The surface covered by the binder lay on a DUF1905 domain-containing protein from Chloroflexota, where a group of strands bearing aromatic and aliphatic side chains met neighboring loops. The binder was an antibody Fv, with its heavy chain (HC) and light chain (LC) each numbered sequentially. Residues without a chain label belong to the target.

Target: MSEPDNKVFDATVQKEGSFTFVAIPFSPREAWGAKPRYPVTGTINDIAVRGTLGALGKDYFLRLAAAWLRDSGIKPGEKVIVKLSLAEPRLSSSNQE

Starting design: VH: EVQLVESGGGLVQPGGSLRLSCAASGFTVSTHFIHWVRQAPGKGLEWVASIFSLFGYTSYADSVKGRFTISADTSKNTAYLQMNSLRAEDTAVYYCARPNDDDPEIWNDNYFAYWGQGTLVTVSS VL: DIQMTQSPSSLSASVGDRVTITCRASQSIFDLLAWYQQKPGSAPSLLIYSASTLQSGVPSRFSGSRSGTDFTLTISSLQPEDFATYYCQQGYDTILLTFGQGTKVEIK

A model of the two together, with the target as the first chain:
């Protein structure tokens, strides 16, 4: 269990139509290296969250599912504390010769 | 069913203007990337512009920056490409395209899973 | 800019042949590469995304692979309907999208 690259930031939960999200205020490429995808795990107001960051050019966001919002009680417009780290993929079995 | 239908192509003189439409059905245009890709006669594919209108995001190829404007109208579920100051080298079939976002392991909105039929723009004197 | 260099520019093959088309990226793009097929008079269609994943409805004779910055599209047994031009496209640069120059496949 590794937590060395946790990112902690304040955010406002934003909503446009059916699309609810938090903006990512840092570069995942600078924080975690250039990768094809950024699956993340962590918390919003100490409530567990998972997802894969969406990209808009150089800007990133985490989309929040409607079911997650209902279960968490967090509402659009709310200011929240977000803690995220890069989720580790399962180790592939490979020959080490 | 996802469909994209381009319209608005035609013959125009250099320096003229034309507006292309990309009518979308089977999805909401404002919550997806919409891309314009063009193909000059006998040539390869060239990306032109992209929009994600929910976020007010647009991007343009250098060859069209300042002359072309991509936009969307959610009430008509349609994206547009306004082309001004047209040049002979803008002559092409123009396609609109949308990525496949159905797979949770695909977070790259730059693949073009759905394409319209294309509309021909001819710029000549 | 990320340049995508396809080879060959064209090829002729017989029905049943194994055909390979290559695409080289000018820098690392990880597995963020797509392959498209375009038949004359038609829009392109997506064959493969993420270097090796077949788009739904694409015949299993198509496959893709990656070795570093070199990507390969393979048609294991060429069919008459596979006459087309094939394009690779990098999906890594989210601001400037680029295609390879295309490979025309002609059926003998």
């Amino acid at each position: 269990m590794s937590e060395p690259d946790n990112k902690v930031f304040d955010a406002t939960v934003q909503k446009e139509g059916s699309f609810t999200f938090v903006a990512i205020p840092f570069s995942p490429r600078e924080a975690w290296g250039a990768k094809p995808r950024y699956p993340v795990t962590g918390t919003i107001n100490d409530i567990a969250v998972r997802g894969t960051l969406g990209a808009l050019g150089k800007d990133y966001f985490l989309r929040l599912a409607a079911a997650w919002l209902r279960d968490s009680g967090i509402k659009p417009g709310e200011k929240v504390i977000v803690k995220l780290s890069l989720a580790e993929p399962r180790l592939s079995s490979s020959n080490q010769e | 069913e996802v469909q994209l239908v381009e319209s608005g192509g035609g013959l125009v003189q250099p320096g003229g203007s034309l507006r292309l439409s990309c009518a979308a059905s089977g999805f909401t245009v404002s919550t997806h990337f919409i891309h314009w890709v063009r193909q000059a006669p006998g040539k390869g594919l060239e990306w032109v512009a992209s929009i994600f209108s929910l976020f007010g995001y647009t991007s343009y190829a250098d060859s069209v920056k300042g002359r072309f404007t991509i936009s969307a109208d959610t009430s008509k579920n349609t994206a547009y490409l306004q082309m001004n100051s047209l040049r002979a080298e803008d002559t092409a079939v123009y396609y609109c395209a949308r990525p496949n976002d159905d797979d949770p392991e695909i977070w790259n909105d730059n693949y073009f899973a759905y394409w319209g039929q294309g509309t021909l723009v001819t710029v000549s004197s | 800019d990320i340049q995508m260099t396809q080879s060959p520019s064209s090829l002729s093959a017989s029905v049943g042949d194994r055909v390979t088309i290559t695409c080289r990226a000018s820098q690392s793009i990880f597995d963020l590469l797509a392959w498209y097929q375009q038949k004359p008079g038609s829009a392109p269609s997506l064959l493969i995304y993420s270097a090796s994943t077949l788009q739904s409805g694409v015949p299993s004779r198509f496959s893709g692979s990656r070795s570093g910055t070199d990507f390969t599209l393979t048609i294991s047994s060429l069919q008459p309907e596979d006459f087309a031009t094939y394009y690779c496209q990098q999906g890594y640069d989210t601001i400037l999208l680029t295609f390879g120059q295309g490979t025309k496949v002609e059926i003998k």

Initially, HC CDR1 and CDR2 converged on L56, with HC CDR2 also covering F19, F21 and F61. The LC met the loop from A34 to R37 and reached G57. Each variant was made from the incumbent, the best design so far, and compared with it. All structures and binding effects, however plausible, were computed rather than measured.

## Variant 1

The predicted effect of L to G at HC position 54 with D to S at LC position 31 was negative. HC L54 had rested against E16 and F19, while LC D31 had only grazed P36 and R37. The variant could not be placed reliably on the target. Glycine may have removed useful packing and loosened the loop, but the substitutions were not separated.

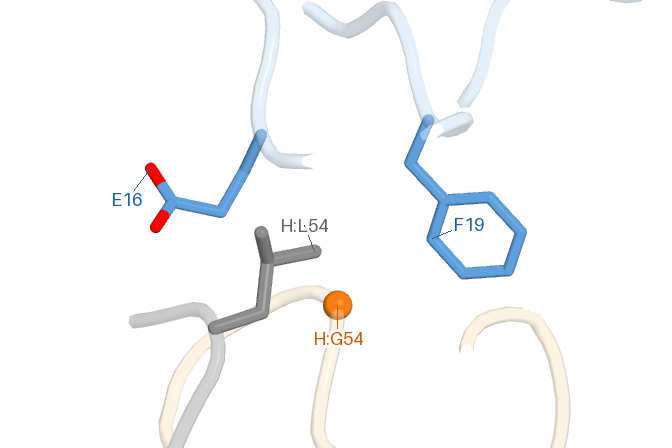
L to G at HC position 54 beside E16 and F19, with the old side chain gray, the new residue orange and target residues blue. The close-ups each come from a single predicted structure, whose polar contacts are dashed; a bond that most other predictions lack is treated as absent in the text.

## Variant 2

The modelled outcome of F to Y at HC position 55 was a loss of binding. HC F55 had nestled among F19, F21, L56 and F61, and no dependable pose emerged with tyrosine. The added hydroxyl was probably costly to bury in these nonpolar surroundings.

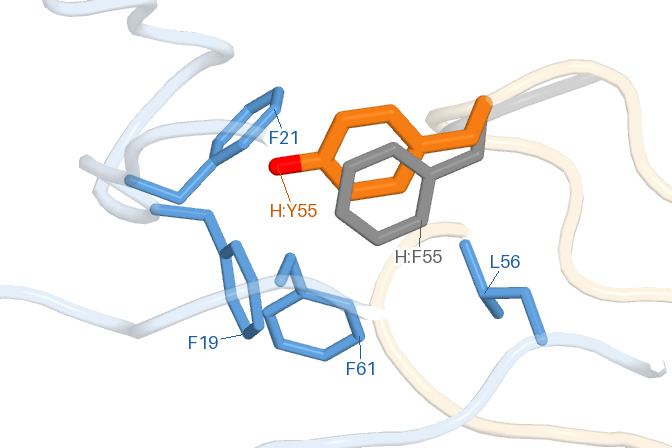
F to Y at HC position 55, laid onto the earlier pose, with F19, F21, L56 and F61.

## Variant 3

Introducing T to N at LC position 94 greatly raised predicted affinity, and this variant became the incumbent. Like threonine, LC N94 lay against G57 and hydrogen-bonded to its backbone. Elsewhere, HC W107 gained contact with G54. The amide may have allowed better seating, although the similar local contacts did not explain so large a gain.

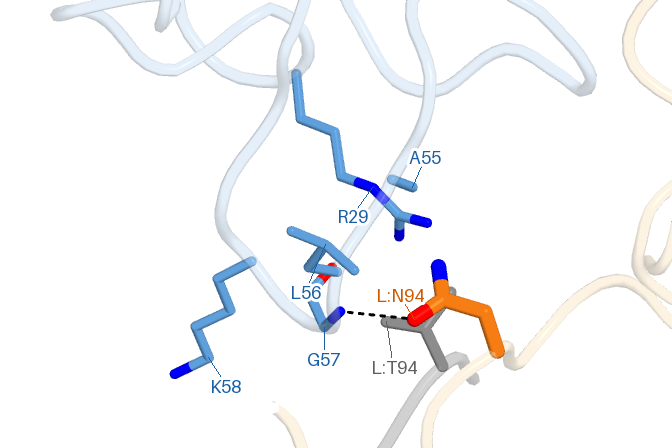
T to N at LC position 94, with R29 and A55 through K58.

## Variant 4

Taken together, Y to I at HC position 57 and E to T at HC position 105 were expected to give far weaker binding than the incumbent's. HC Y57 had covered L56 and G57, whereas HC E105 had only brushed T52 and R90. No reliable complex was obtained. Loss of the aromatic cover was a plausible but unisolated cause.

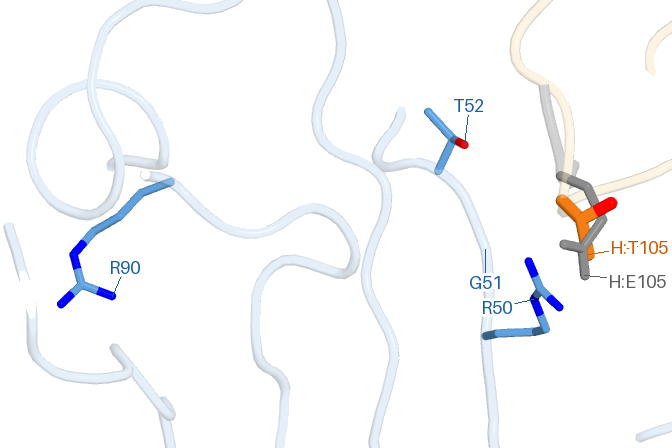
E to T at HC position 105, with R50, G51, T52 and R90.

## Variant 5

Four HC substitutions, Y to K at position 57, E to D at position 105, I to F at position 106 and W to F at position 107, were computed to be strongly unfavorable for binding. HC Y57 had contacted L56 and G57, and HC W107 had met G54 and F61; the other two had little or no contact. The new pose was uncertain. Placing a charge beside L56 and shrinking the tryptophan could each have weakened hydrophobic packing.

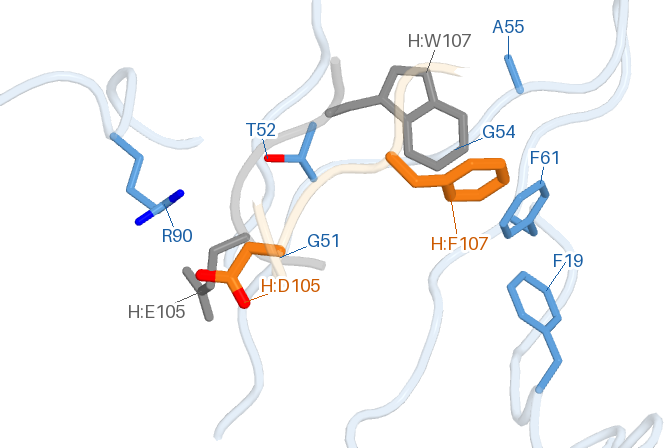
W to F at HC position 107 and E to D at HC position 105, with F19, T52, G54, F61 and R90.

## Variant 6

The combined effect of F to W at HC position 33, L to I at HC position 54, L to A at LC position 32 and S to D at LC position 52 on predicted binding was positive. All four were carried forward.

HC W33 still met L56, and HC I54 still met E16 and F19. LC A32 largely withdrew from P36, and LC position 52 remained without lasting contact. Elsewhere, HC P104 reached R63, LC Y92 hydrogen-bonded to R29, and LC F30 exchanged K35 for A34. The smaller alanine may have let its neighbors settle, but this variant alone could not assign credit.

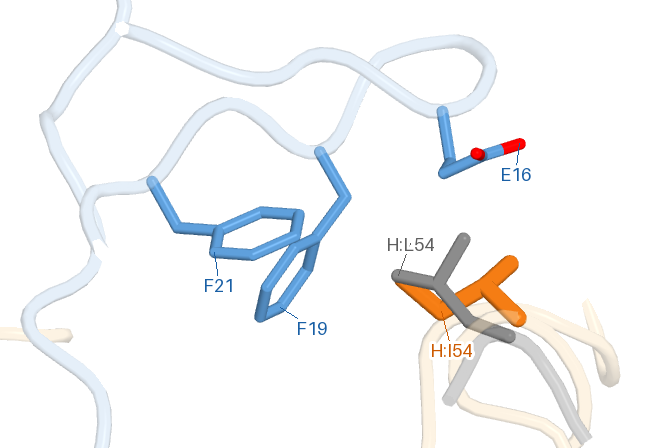
L to I at HC position 54, with E16, F19 and F21.

## Variant 7

The predicted outcome of Y to F at HC position 57, D to S at HC position 103, D to E at HC position 109 and Y to R at LC position 92 was a large loss of binding.

LC Y92 had bonded to R29 and lain along K35 and P36, but arginine merely skimmed P36 and may have been repelled by this basic region. LC N94 and LC I95 also lost packing against G57, as did HC W107 against T52. HC F57 kept the tyrosine's contacts and HC S103 stayed unengaged. New contacts, including a hydrogen bond from HC E109 to the A55 backbone, evidently did not compensate.

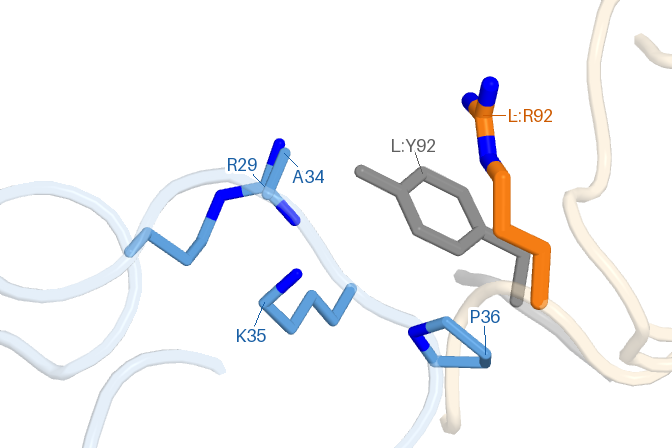
Y to R at LC position 92, with R29, A34, K35 and P36.

## Variant 8

Introducing F to M at HC position 55 and N to L at LC position 94 sharply lowered modelled affinity. Methionine retained F21 and L56 but lost F19 and F61, suggesting that a flexible chain covered the patch less fully than a ring. Leucine, which has no polar side-chain group, lost the bond to G57 and scarcely reached A55. Either change could have dominated.

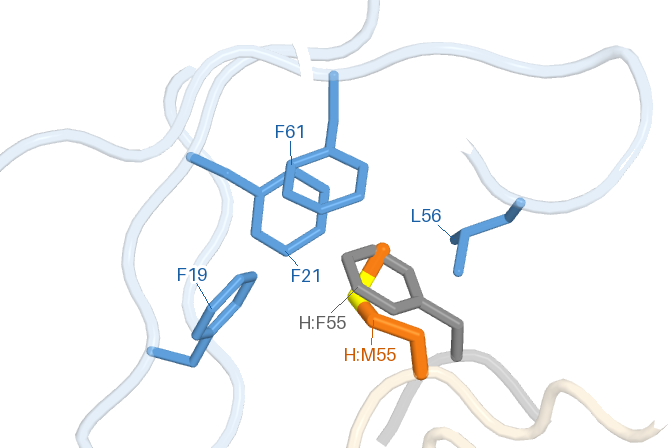
F to M at HC position 55, with F19, F21, L56 and F61.

## Variant 9

The variant with F to W at HC position 52 and D to Y at HC position 103 was expected to bind far less tightly than the incumbent. HC W52 kept F19 and L56 and added F61, while HC position 103 remained out of steady contact. However, HC E105 lost its packing and salt bridge with R50. Either larger residue may have disturbed HC CDR3, outweighing the added hydrophobic contact.

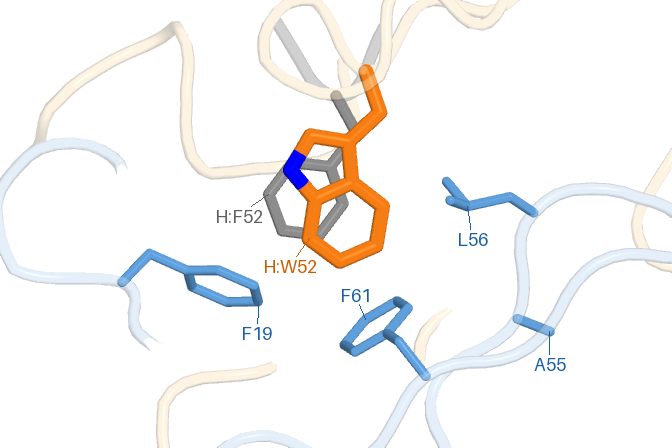
F to W at HC position 52, with F19, A55, L56 and F61.

## Variant 10

For Y to W at HC position 57 with N to Y at LC position 94, the predicted effect on binding was highly unfavorable. Both original residues had lain against G57, with LC N94 bonded to its backbone. The variant had no trustworthy pose. Larger rings may have crowded this closely approached loop, besides removing the amide.

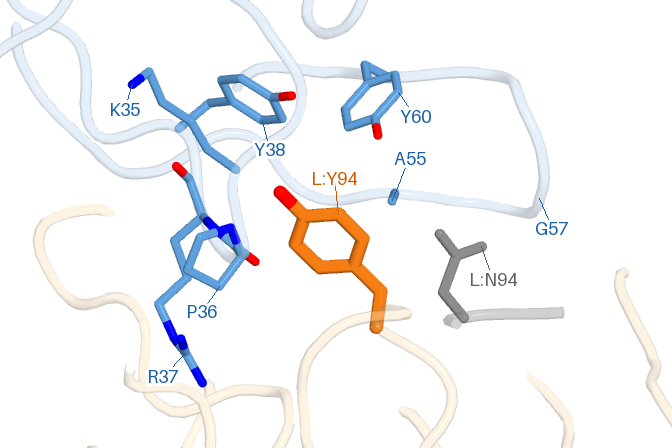
N to Y at LC position 94, with K35 through Y38, A55, G57 and Y60.

## Variant 11

The computed effect of F to Y at HC position 55 with D to P at LC position 31 on binding was strongly negative. HC F55 had occupied the hydrophobic patch, and LC D31 by now formed a salt bridge with R37. No convincing placement was found. Tyrosine had already fared worse alone, and proline probably compounded this by removing the charge and constraining the backbone.

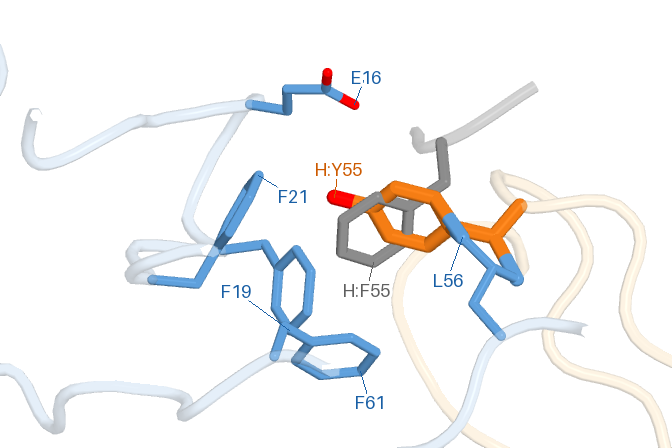
F to Y at HC position 55, with E16, F19, F21, L56 and F61.

## Variant 12

The predicted outcome of I to N at HC position 106 and N to Q at HC position 110 was a gain in binding, and both entered the incumbent. HC Q110 hydrogen-bonded to the P36 backbone, whereas the shorter asparagine had made no stable contact. HC position 106 remained peripheral near T52, and LC F30 regained K35. Glutamine's extra reach offered a likely explanation, though it was not tested alone.

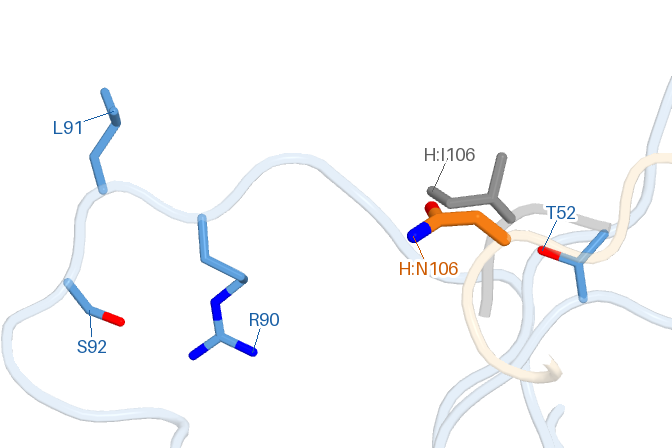
I to N at HC position 106, with T52, R90, L91 and S92.

## Variant 13

Introducing A to L at LC position 32 greatly lowered predicted affinity. The restored leucine again pressed against P36, but the binder shifted. HC P104 lost its backbone hydrogen bond with T52 and its packing against R63 and A65, which new contacts from HC E105 and HC N108 apparently did not offset. This single reversion supported alanine in this background, probably because extra bulk displaced contacts across the interface.

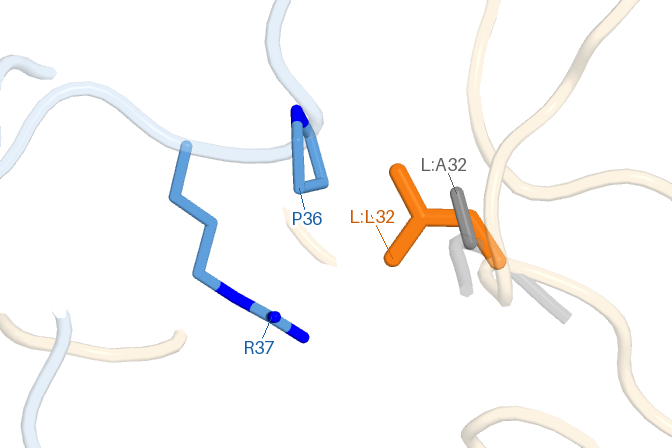
A to L at LC position 32, with P36 and R37.

## Variant 14

Taken together, I to H at HC position 54, D to I at HC position 102, D to N at LC position 31 and A to I at LC position 32 were expected to weaken binding greatly. HC I54 had contacted E16 and F19, LC D31 had paired with R37, and HC D102 and LC A32 had grazed R63 and P36, respectively. The new arrangement was unresolved. Lost charge pairing, renewed bulk near P36 and polarity beside F19 were all possible causes.

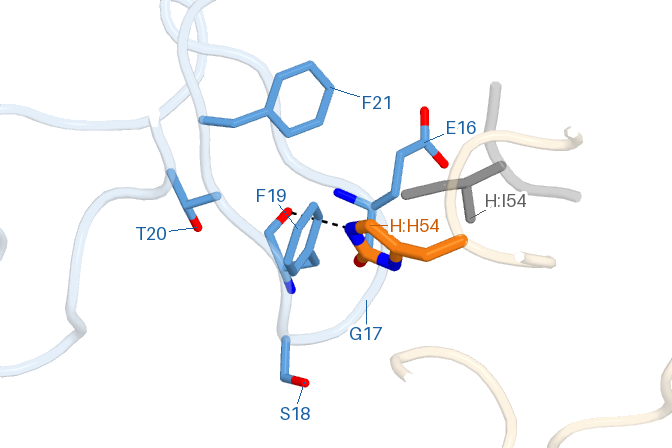
I to H at HC position 54, with E16 through F21.

## Variant 15

For I to E at LC position 29 with F to Y at LC position 30, the modelled effect on binding was very unfavorable. LC F30 had spanned A34, K35 and P36, but tyrosine kept only P36, and LC E29 lost the isoleucine's faint contact there. The binder moved, with HC I54 losing packing against F19, HC E105 against R50 and HC W107 against T52, although HC D101 gained a bond to R63. The added polarity may have reshaped LC CDR1.

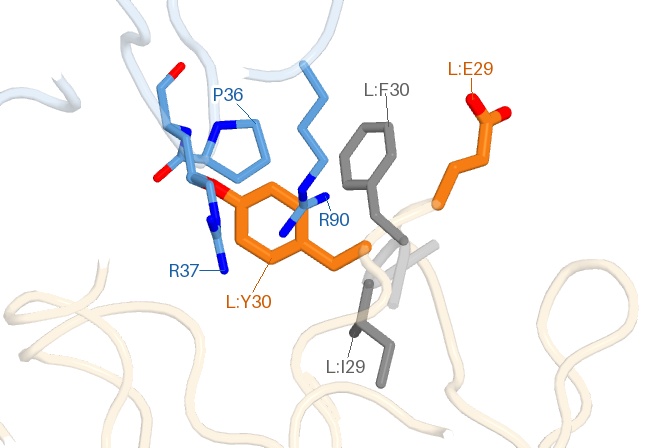
F to Y at LC position 30 and I to E at LC position 29, with the old binder laid onto the new pose beside P36, R37 and R90.

## Variant 16

The predicted effect of N to V at HC position 106 on binding was about neutral, and the incumbent was retained. Valine, like asparagine, only brushed T52, and it also grazed R37. LC F30 lost K35 and LC S50 lost its hydrogen bond to R37 without evident cost. This edge position seemed to tolerate either polarity, indirectly pointing to HC Q110 for the gain in variant 12.

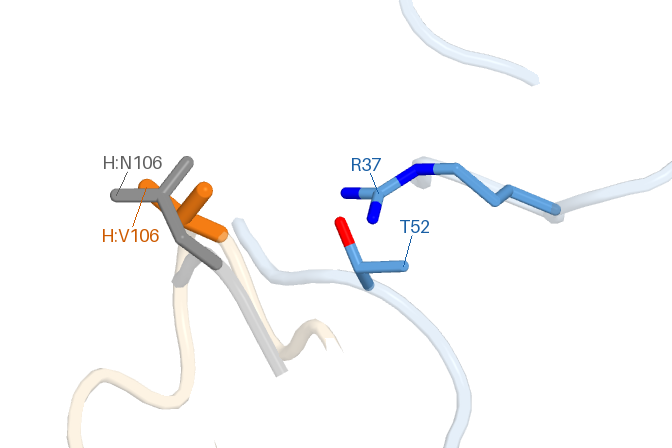
N to V at HC position 106, with R37 and T52.

## Variant 17

The computed outcome of T to S at HC position 31, W to F at HC position 107, Q to F at HC position 110 and I to L at LC position 95 was a loss of binding. HC S31 and LC L95 preserved contact with F19 and G57, respectively. HC W107 had bridged F19, T52, G54, F61 and R63, but phenylalanine reached only G54. HC F110 traded the P36 hydrogen bond for packing against A55. These last two changes were the likelier causes, though neither was isolated.

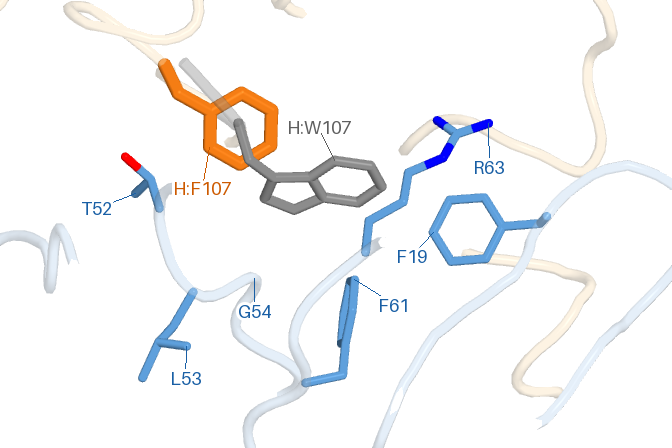
W to F at HC position 107, with F19, T52, L53, G54, F61 and R63.

## Final design and target preferences

Variant 12 was the best design overall and was predicted to bind far better than the start. It carried the new residues HC W33, HC I54, HC N106, HC Q110, LC A32, LC D52 and LC N94.

Final design: VH: EVQLVESGGGLVQPGGSLRLSCAASGFTVSTHWIHWVRQAPGKGLEWVASIFSIFGYTSYADSVKGRFTISADTSKNTAYLQMNSLRAEDTAVYYCARPNDDDPENWNDQYFAYWGQGTLVTVSS VL: DIQMTQSPSSLSASVGDRVTITCRASQSIFDALAWYQQKPGSAPSLLIYSADTLQSGVPSRFSGSRSGTDFTLTISSLQPEDFATYYCQQGYDNILLTFGQGTKVEIK

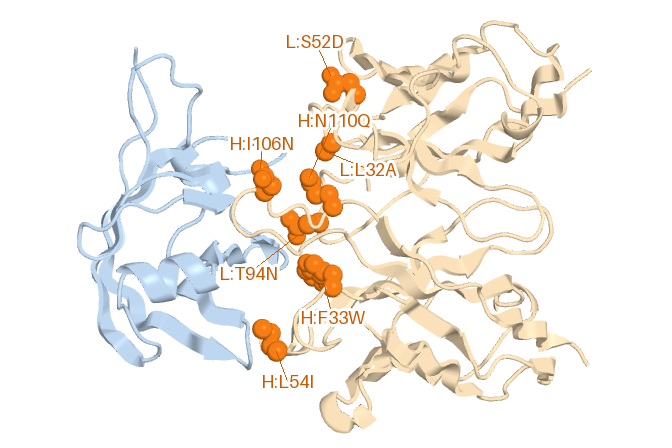
The whole final complex, with the target pale blue, the binder pale orange and side chains that differ from the start as orange spheres.

The predictions favored closely fitted hydrophobic cover over F19, F21, L56 and F61. The clearest preference there was phenylalanine at HC position 55. Around it sat aromatics at HC positions 33, 52 and 57, an aliphatic residue at HC position 54 and the broad ring of HC W107, all tested only in combinations.

At the rim, they favored amides able to reach exposed backbone: LC N94 at G57 and, less certainly, HC Q110 at P36. HC P104 paired with the T52 backbone, while the acidic HC E105 and LC D31 matched R50 and R37. LC F30 and LC Y92 laid rings along K35 and P36, with a small residue preferred at LC position 32. HC position 106 accepted asparagine or valine.

The predictions argued against a hydroxyl at HC position 55 and bulk at LC position 32. Combined variants also cautioned against replacing HC Y57, shrinking HC W107, placing positive charge near R29 or breaking the salt bridges. Added local contact did not pay when established contacts elsewhere were lost.